A binder for this site on the DUF192 domain-containing protein from Clostridiaceae faces a problem of mixed chemistry. Aromatic rings and aliphatic side chains, which favor burial, lie beside serines, lysines and arginines, which need water or polar partners.

Target sequence: MKKLVCKDKEICTVYFADNFKDRLLGYMFRKKPHYEAILFKPCSSIHTFFMRFKLDVLFLDKDMVVIKKIERLQNGKIAYEKKGYYVIEAEEGRFSDIEVGDRLKIEDFFKKS

Starting minibinder, 86 residues: GEEEEIKAMFELLEKSKPKGVAKVTLKIVDKAEEKTKDPKQKEDQKGFIELIKEHAEHLEPEVLLPAAVYFGVLAGLSLAEILAIQ

Folding the sequences together gives this model.
């Protein structure tokens, strides 16, 4: 688990989906999110088939800059961004403070002071 | 239940057709389009079918397989019928 940070503010924790099953499933069939956010890399597309809640979706370039934001994406959709290298998804409202053009950071969760 | 069967089918499709996921997806979509008789459902699906056909080589298998199964199930294909498509 890692932290998603925007403008030096922690937005949420994020799970890296790094295998085919986790990338395919995402939040599929979940009645409520089991992770605050899920990150996919490399990734330029997502789906919402069999989803039970709406998603906020961010597409990021290789520099972690938000190049596309979709809010309240309904189930049964595909979204695609050719220049996307990262995709981050979460329940609707999670990314309300993030805008296109923002550069995001991923920080280690387990490091203590 | 039905969720577990769909999840198992994703695993079986991925393992049984690793080099042909886009091709299998297009075949499933074509079969679903053929079977769909409701004009409203045909219209609702048309945009997504065109998107899949146009971008099949650019979409990840992790997106293509759920899309194929979703449209197949909506068109009334059984899970067994979907798994049998080559």

Nothing here is measured: the structures are computed, and every binding outcome is inferred from them. Each round mutates the parent, meaning the best binder so far.

## Round 1

Problem: Is valine 63 to tyrosine, in helix 4, predicted to weaken or strengthen association with the target?

Solution: It weakens predicted association, so the parent stays. Val63 nestles against target Ser45, Ile46, His47 and Ile78, whereas the variant cannot be placed reliably. A spot that suits a small branched side chain probably lacks room for a phenol ring.

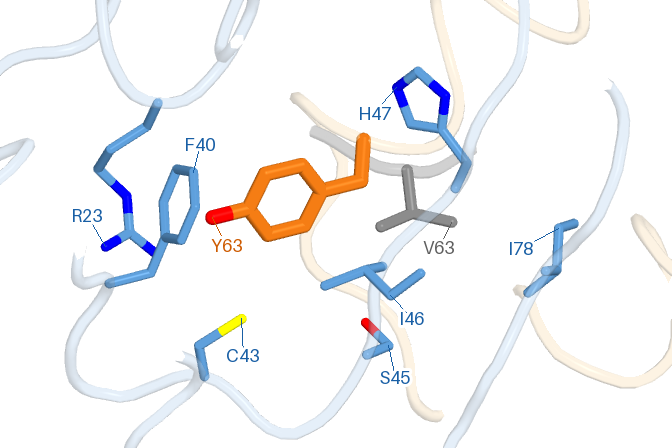
Valine 63 to tyrosine, with the old side chain gray, the new one orange, and target residues including Ser45, Ile46, His47 and Ile78 blue. These views use one predicted model apiece and draw its polar contacts as dashes; some don't hold up in repeat predictions, and the text doesn't count them.

## Round 2

Problem: What does glutamate 5 to isoleucine, in helix 1, do to predicted affinity?

Solution: It raises predicted affinity greatly, and the variant becomes the parent. Glu5 has no stable partner, but isoleucine lies against target Phe29 and Phe50, plausibly burying rings that a carboxylate covers poorly. Nearby, binder Glu2 replaces Glu3 against target Phe29, while binder Ile6 trades target Phe50 for Leu25.

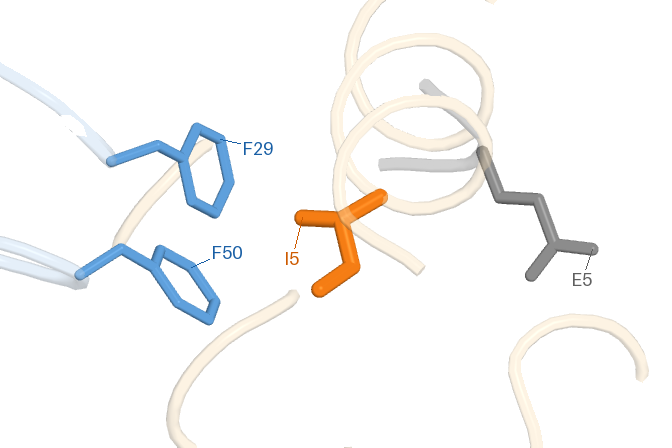
Glutamate 5 to isoleucine, beside target Phe29 and Phe50.

## Round 3

Problem: Where does histidine 58 to phenylalanine with glutamate 62 to methionine stand against the parent in predicted binding?

Solution: About level, so neither is kept. In helix 3, Phe58 still touches target Tyr80 and Lys82 but loses the hydrogen bond to Tyr80. In helix 4, Met62 stays against target Arg23 and Leu24, giving up the Arg23 salt bridge and the Phe20 contact. Those polar bonds appear replaceable.

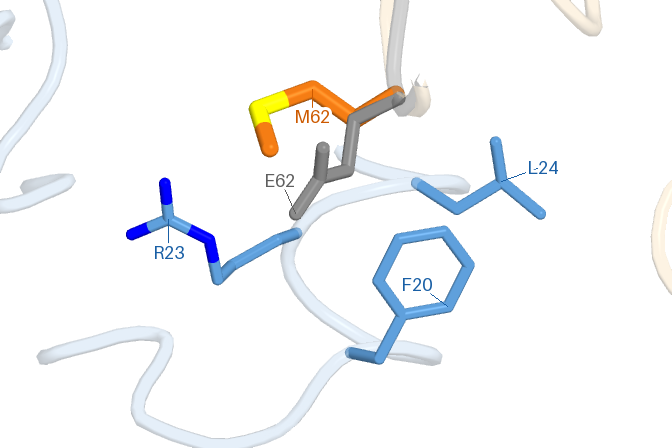
Glutamate 62 to methionine, with target Phe20, Arg23 and Leu24.

## Round 4

Problem: Does phenylalanine 10 to leucine with proline 66 to alanine weaken or strengthen modelled association?

Solution: It does neither appreciably, and the parent stands. Leu10, in helix 1, retains target Phe20 but loses Lys21 and Leu24. Ala66, in helix 4, retains target His47 and Phe49 but loses Leu24 and Met28. New hydrogen bonds from binder His58 and Glu60 to target Ser44 may offset the reduced packing.

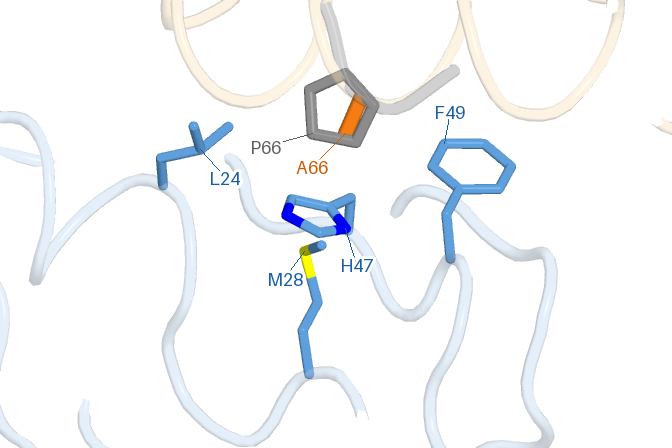
Proline 66 to alanine, with target Leu24, Met28, His47 and Phe49.

## Round 5

Problem: What happens to computed affinity with phenylalanine 10 to tyrosine and alanine 67 to leucine?

Solution: Computed affinity falls, and both are dropped. Tyr10 keeps target Phe20 and Leu24 but loses Lys21. Leu67, in helix 4, reaches beyond target Phe49 to Ile78, while binder Pro66 and Val63 lose those respective partners. Leucine may crowd its neighbors, though neither mutation is tested alone.

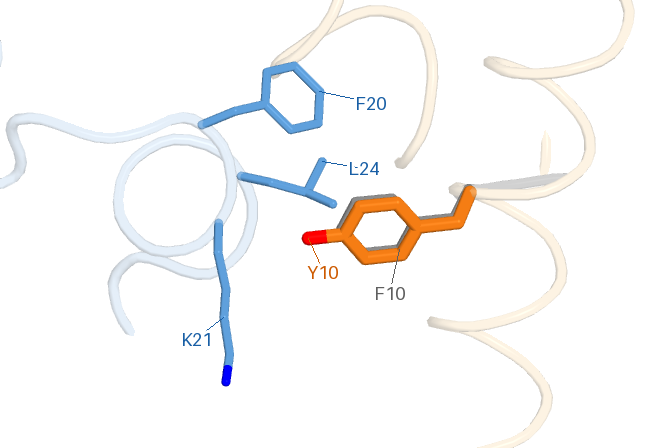
Phenylalanine 10 to tyrosine, near target Phe20, Lys21 and Leu24.

## Round 6

Problem: Where does glutamate 60 to leucine, in the loop before helix 4, place the binder relative to the parent?

Solution: Roughly level in predicted binding, so glutamate stays. Its salt bridge to target Arg23 gives way to glancing contacts with target Arg23, Pro42 and Ser45. The ion pair may contribute little, as is common where water competes for the charges.

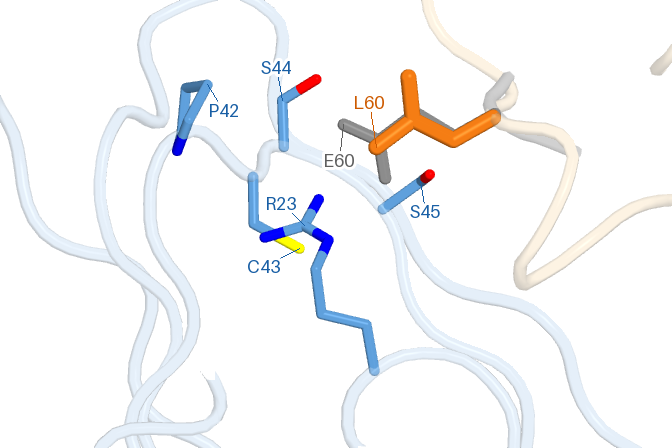
Glutamate 60 to leucine, with target Arg23 and Pro42 through Ser45.

## Round 7

Problem: Is glutamate 2 to asparagine with tyrosine 70 to isoleucine expected to weaken or strengthen association?

Solution: It sharply weakens predicted association and is discarded. In the parent, Glu2 of helix 1 touches target Phe29 and forms a salt bridge with Arg52, while Tyr70 of helix 4 covers target Phe49, Phe50 and Gly76. The variant has no dependable binding geometry. Losing the broad ring could explain this, but so could losing the charge.

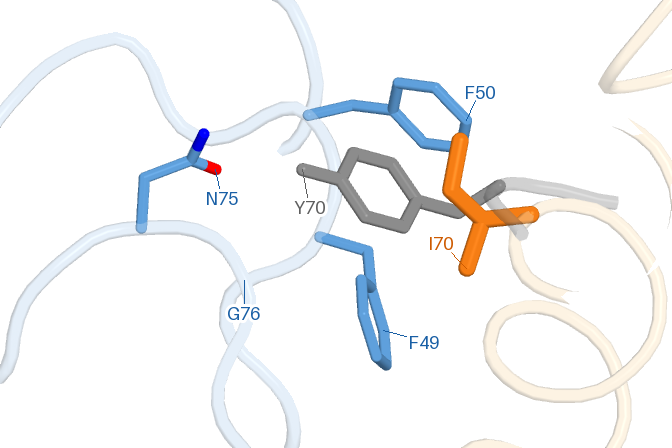
Tyrosine 70 to isoleucine, with target Phe49, Phe50, Asn75 and Gly76.

## Round 8

Problem: What do leucine 13 to arginine and proline 66 to alanine together do to predicted affinity?

Solution: They raise predicted affinity, and both carry forward. Arg13, in helix 1, touches target Phe20 just as leucine does. Ala66 keeps only target His47 among proline's partners. Elsewhere, binder Leu51 meets target Tyr80, binder Glu60 meets target Cys43, and the binder's His58 backbone hydrogen-bonds to target Ser44. The binder may settle more favorably, with credit belonging to the pair.

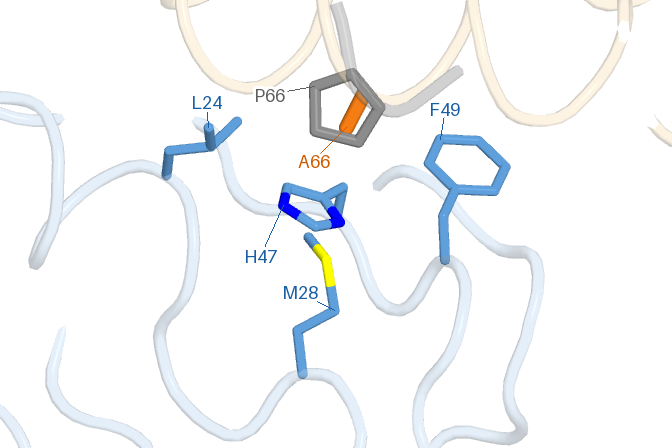
Proline 66 to alanine, among target Leu24, Met28, His47 and Phe49.

## Round 9

Problem: Where does histidine 55 to phenylalanine, in helix 3, stand against the parent in modelled binding?

Solution: About level, leaving the parent unchanged. Phenylalanine rests on target Tyr80 without histidine's hydrogen bond, and neighboring helix 3 contacts reshuffle. Touching this tyrosine seems to serve about as well as bonding to it.

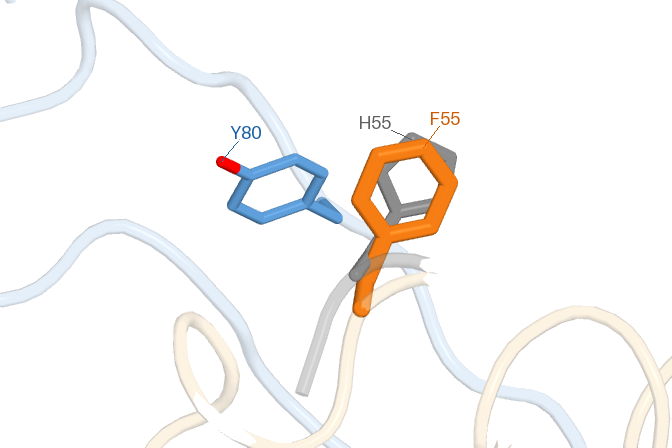
Histidine 55 to phenylalanine, beside target Tyr80.

## Round 10

Problem: Does methionine 9 to valine with histidine 55 to methionine weaken or strengthen predicted association?

Solution: Neither, to any clear degree, so the pair is set aside. In helix 1, Met9 reaches target Leu24, Met28 and Phe50, whereas the shorter valine meets Phe20 and Leu24. Binder Met55 touches target Tyr80 without a hydrogen bond. One set of nonpolar contacts apparently substitutes for another.

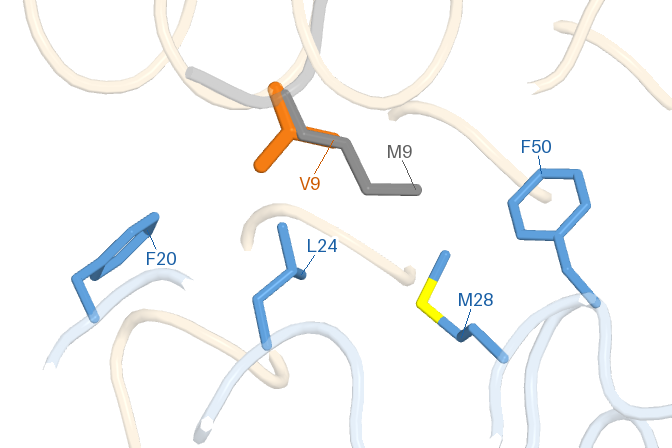
Methionine 9 to valine, with target Phe20, Leu24, Met28 and Phe50.

## Round 11

Problem: How does computed affinity respond to leucine 59 to tyrosine with alanine 66 to glutamine?

Solution: Computed affinity drops steeply, and the parent remains. Its loop residue Leu59 leans on target Tyr80, and its Ala66 on target His47, but the variant yields no trustworthy arrangement. Both replacements are larger, and glutamine brings an amide into mostly nonpolar surroundings, so either could disrupt the fit.

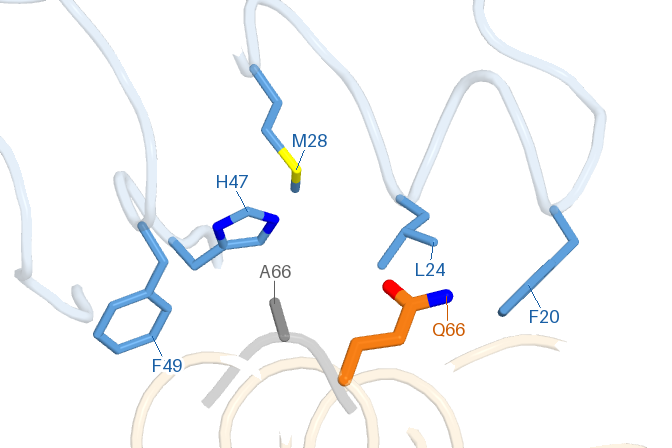
Alanine 66 to glutamine, with target Phe20, Leu24, Met28, His47 and Phe49.

## Round 12

Problem: Where does arginine 13 to valine stand relative to the parent?

Solution: Behind it in predicted binding, so arginine stays. Both side chains touch target Phe20, and binder Ala66 even gains target Phe49, so the contacts do not explain the decline. Arginine's longer reach or greater preference for helices might matter.

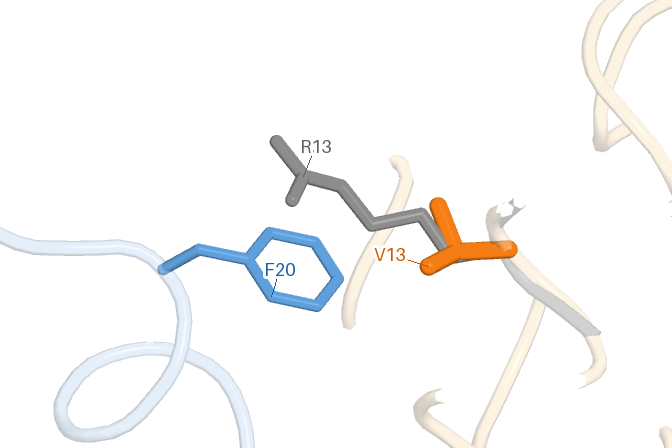
Arginine 13 to valine, beside target Phe20.

## Round 13

Problem: Does aspartate 44 to lysine with phenylalanine 48 to threonine, both in helix 3, weaken or strengthen modelled association?

Solution: It greatly strengthens modelled association, giving a new parent. Asp44 has no lasting contact, and Lys44 only grazes target Lys77. Phe48 touches just target Ile78, whereas Thr48 fits against target Phe49, Lys77 and Ile78 and hydrogen-bonds to the Gly76 backbone. Binder Ile52 and Leu59 also gain target Ile78, although hydrogen bonds to target Tyr80 and Ser44 disappear. The smaller threonine may let the helix sit closer, but its effect is not separated from lysine's.

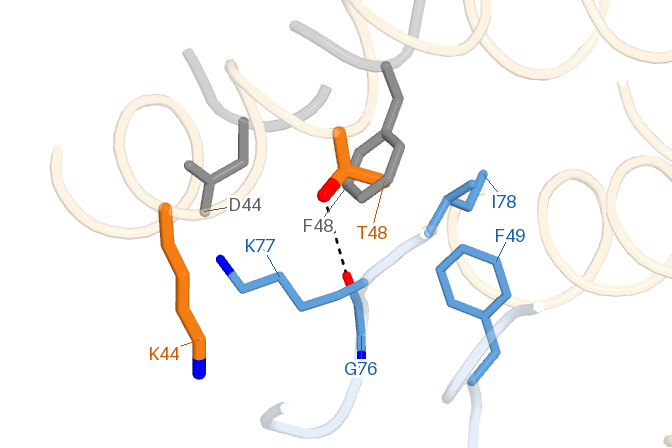
Phenylalanine 48 to threonine and aspartate 44 to lysine, with target Phe49, Gly76, Lys77 and Ile78.

## Round 14

Problem: What do arginine 13 to tyrosine and leucine 59 to glutamine do to expected affinity?

Solution: They lower expected affinity and are not kept. Tyr13 preserves the contact with target Phe20. Gln59 exchanges leucine's packing against target Ile78 and Tyr80 for a hydrogen bond to Ser45. That bond may not repay the lost burial, though removing arginine could also contribute.

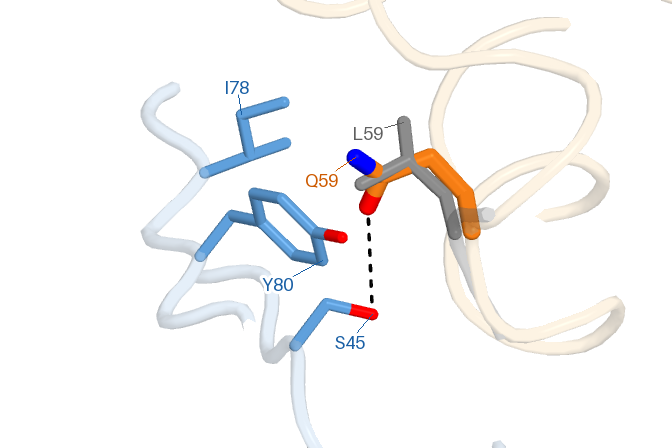
Leucine 59 to glutamine, with target Ser45, Ile78 and Tyr80.

## Round 15

Problem: Where does arginine 13 to tryptophan with leucine 59 to serine rank against the parent?

Solution: Behind in predicted binding, so the parent holds. Trp13 still meets target Phe20, but Ser59 merely brushes target Ser45 and leaves Ile78 and Tyr80. This again suggests that the loop benefits from leucine, with the same caveat that arginine is also gone.

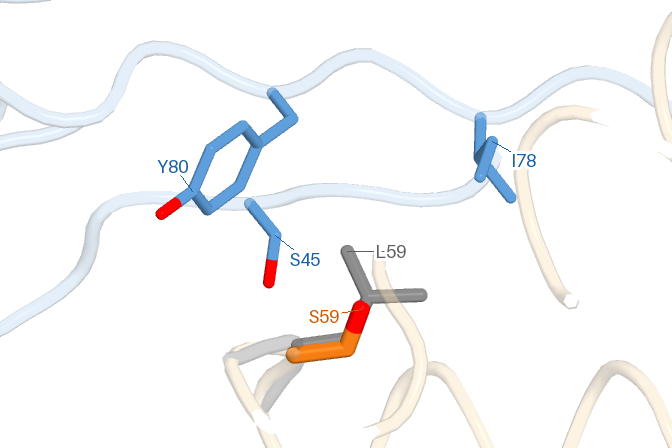
Leucine 59 to serine, near target Ser45, Ile78 and Tyr80.

## Round 16

Problem: Does histidine 55 to asparagine weaken or strengthen computed association?

Solution: It does neither noticeably, and histidine is retained. Both residues lie against target Tyr80. Since phenylalanine and methionine do too, this contact appears undemanding about side-chain chemistry.

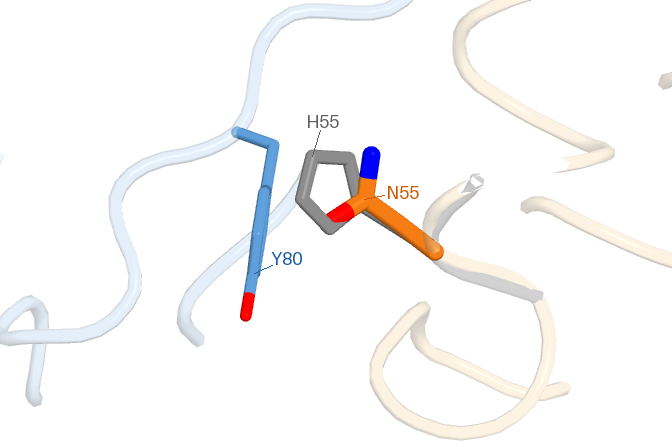
Histidine 55 to asparagine, beside target Tyr80.

## What the target favors

The best design comes from round 13 and is predicted to bind far better than the start. It carries glutamate 5 to isoleucine, leucine 13 to arginine, aspartate 44 to lysine, phenylalanine 48 to threonine and proline 66 to alanine.

Final sequence: GEEEIIKAMFELREKSKPKGVAKVTLKIVDKAEEKTKDPKQKEKQKGTIELIKEHAEHLEPEVLLAAAVYFGVLAGLSLAEILAIQ

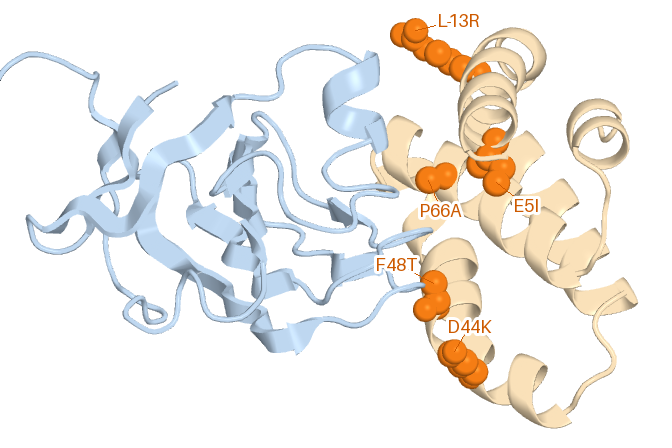
The final complex, with the target pale blue, the binder pale orange, and side chains that differ from the start as orange spheres.

The predictions favor nonpolar coverage with carefully sized side chains. On binder helix 1, that means a hydrophobic residue at position 5 against target Phe29 and Phe50, the clearest gain from a single mutation. Beside target Phe20, binder position 13 does better with arginine than valine. Helix 4 is best served by compact Val63 near target His47 and, judging from paired mutations, by small residues at 66 and 67 and aromatic Tyr70 over target Phe49 and Phe50.

Around target Ile78, the models favor binder Leu59 and a small hydrogen-bonding threonine at 48, accompanied by Lys44. Binder positions 55, 58, 60 and 62 tolerate losing their polar bonds, but making them hydrophobic brings no predicted gain.

The predictions argue against a bulky ring at binder position 63. With the caution that paired mutations require, they also discourage large side chains at 66 and 67, polar or aromatic replacements for Leu59, and removing Glu2 and Tyr70 together.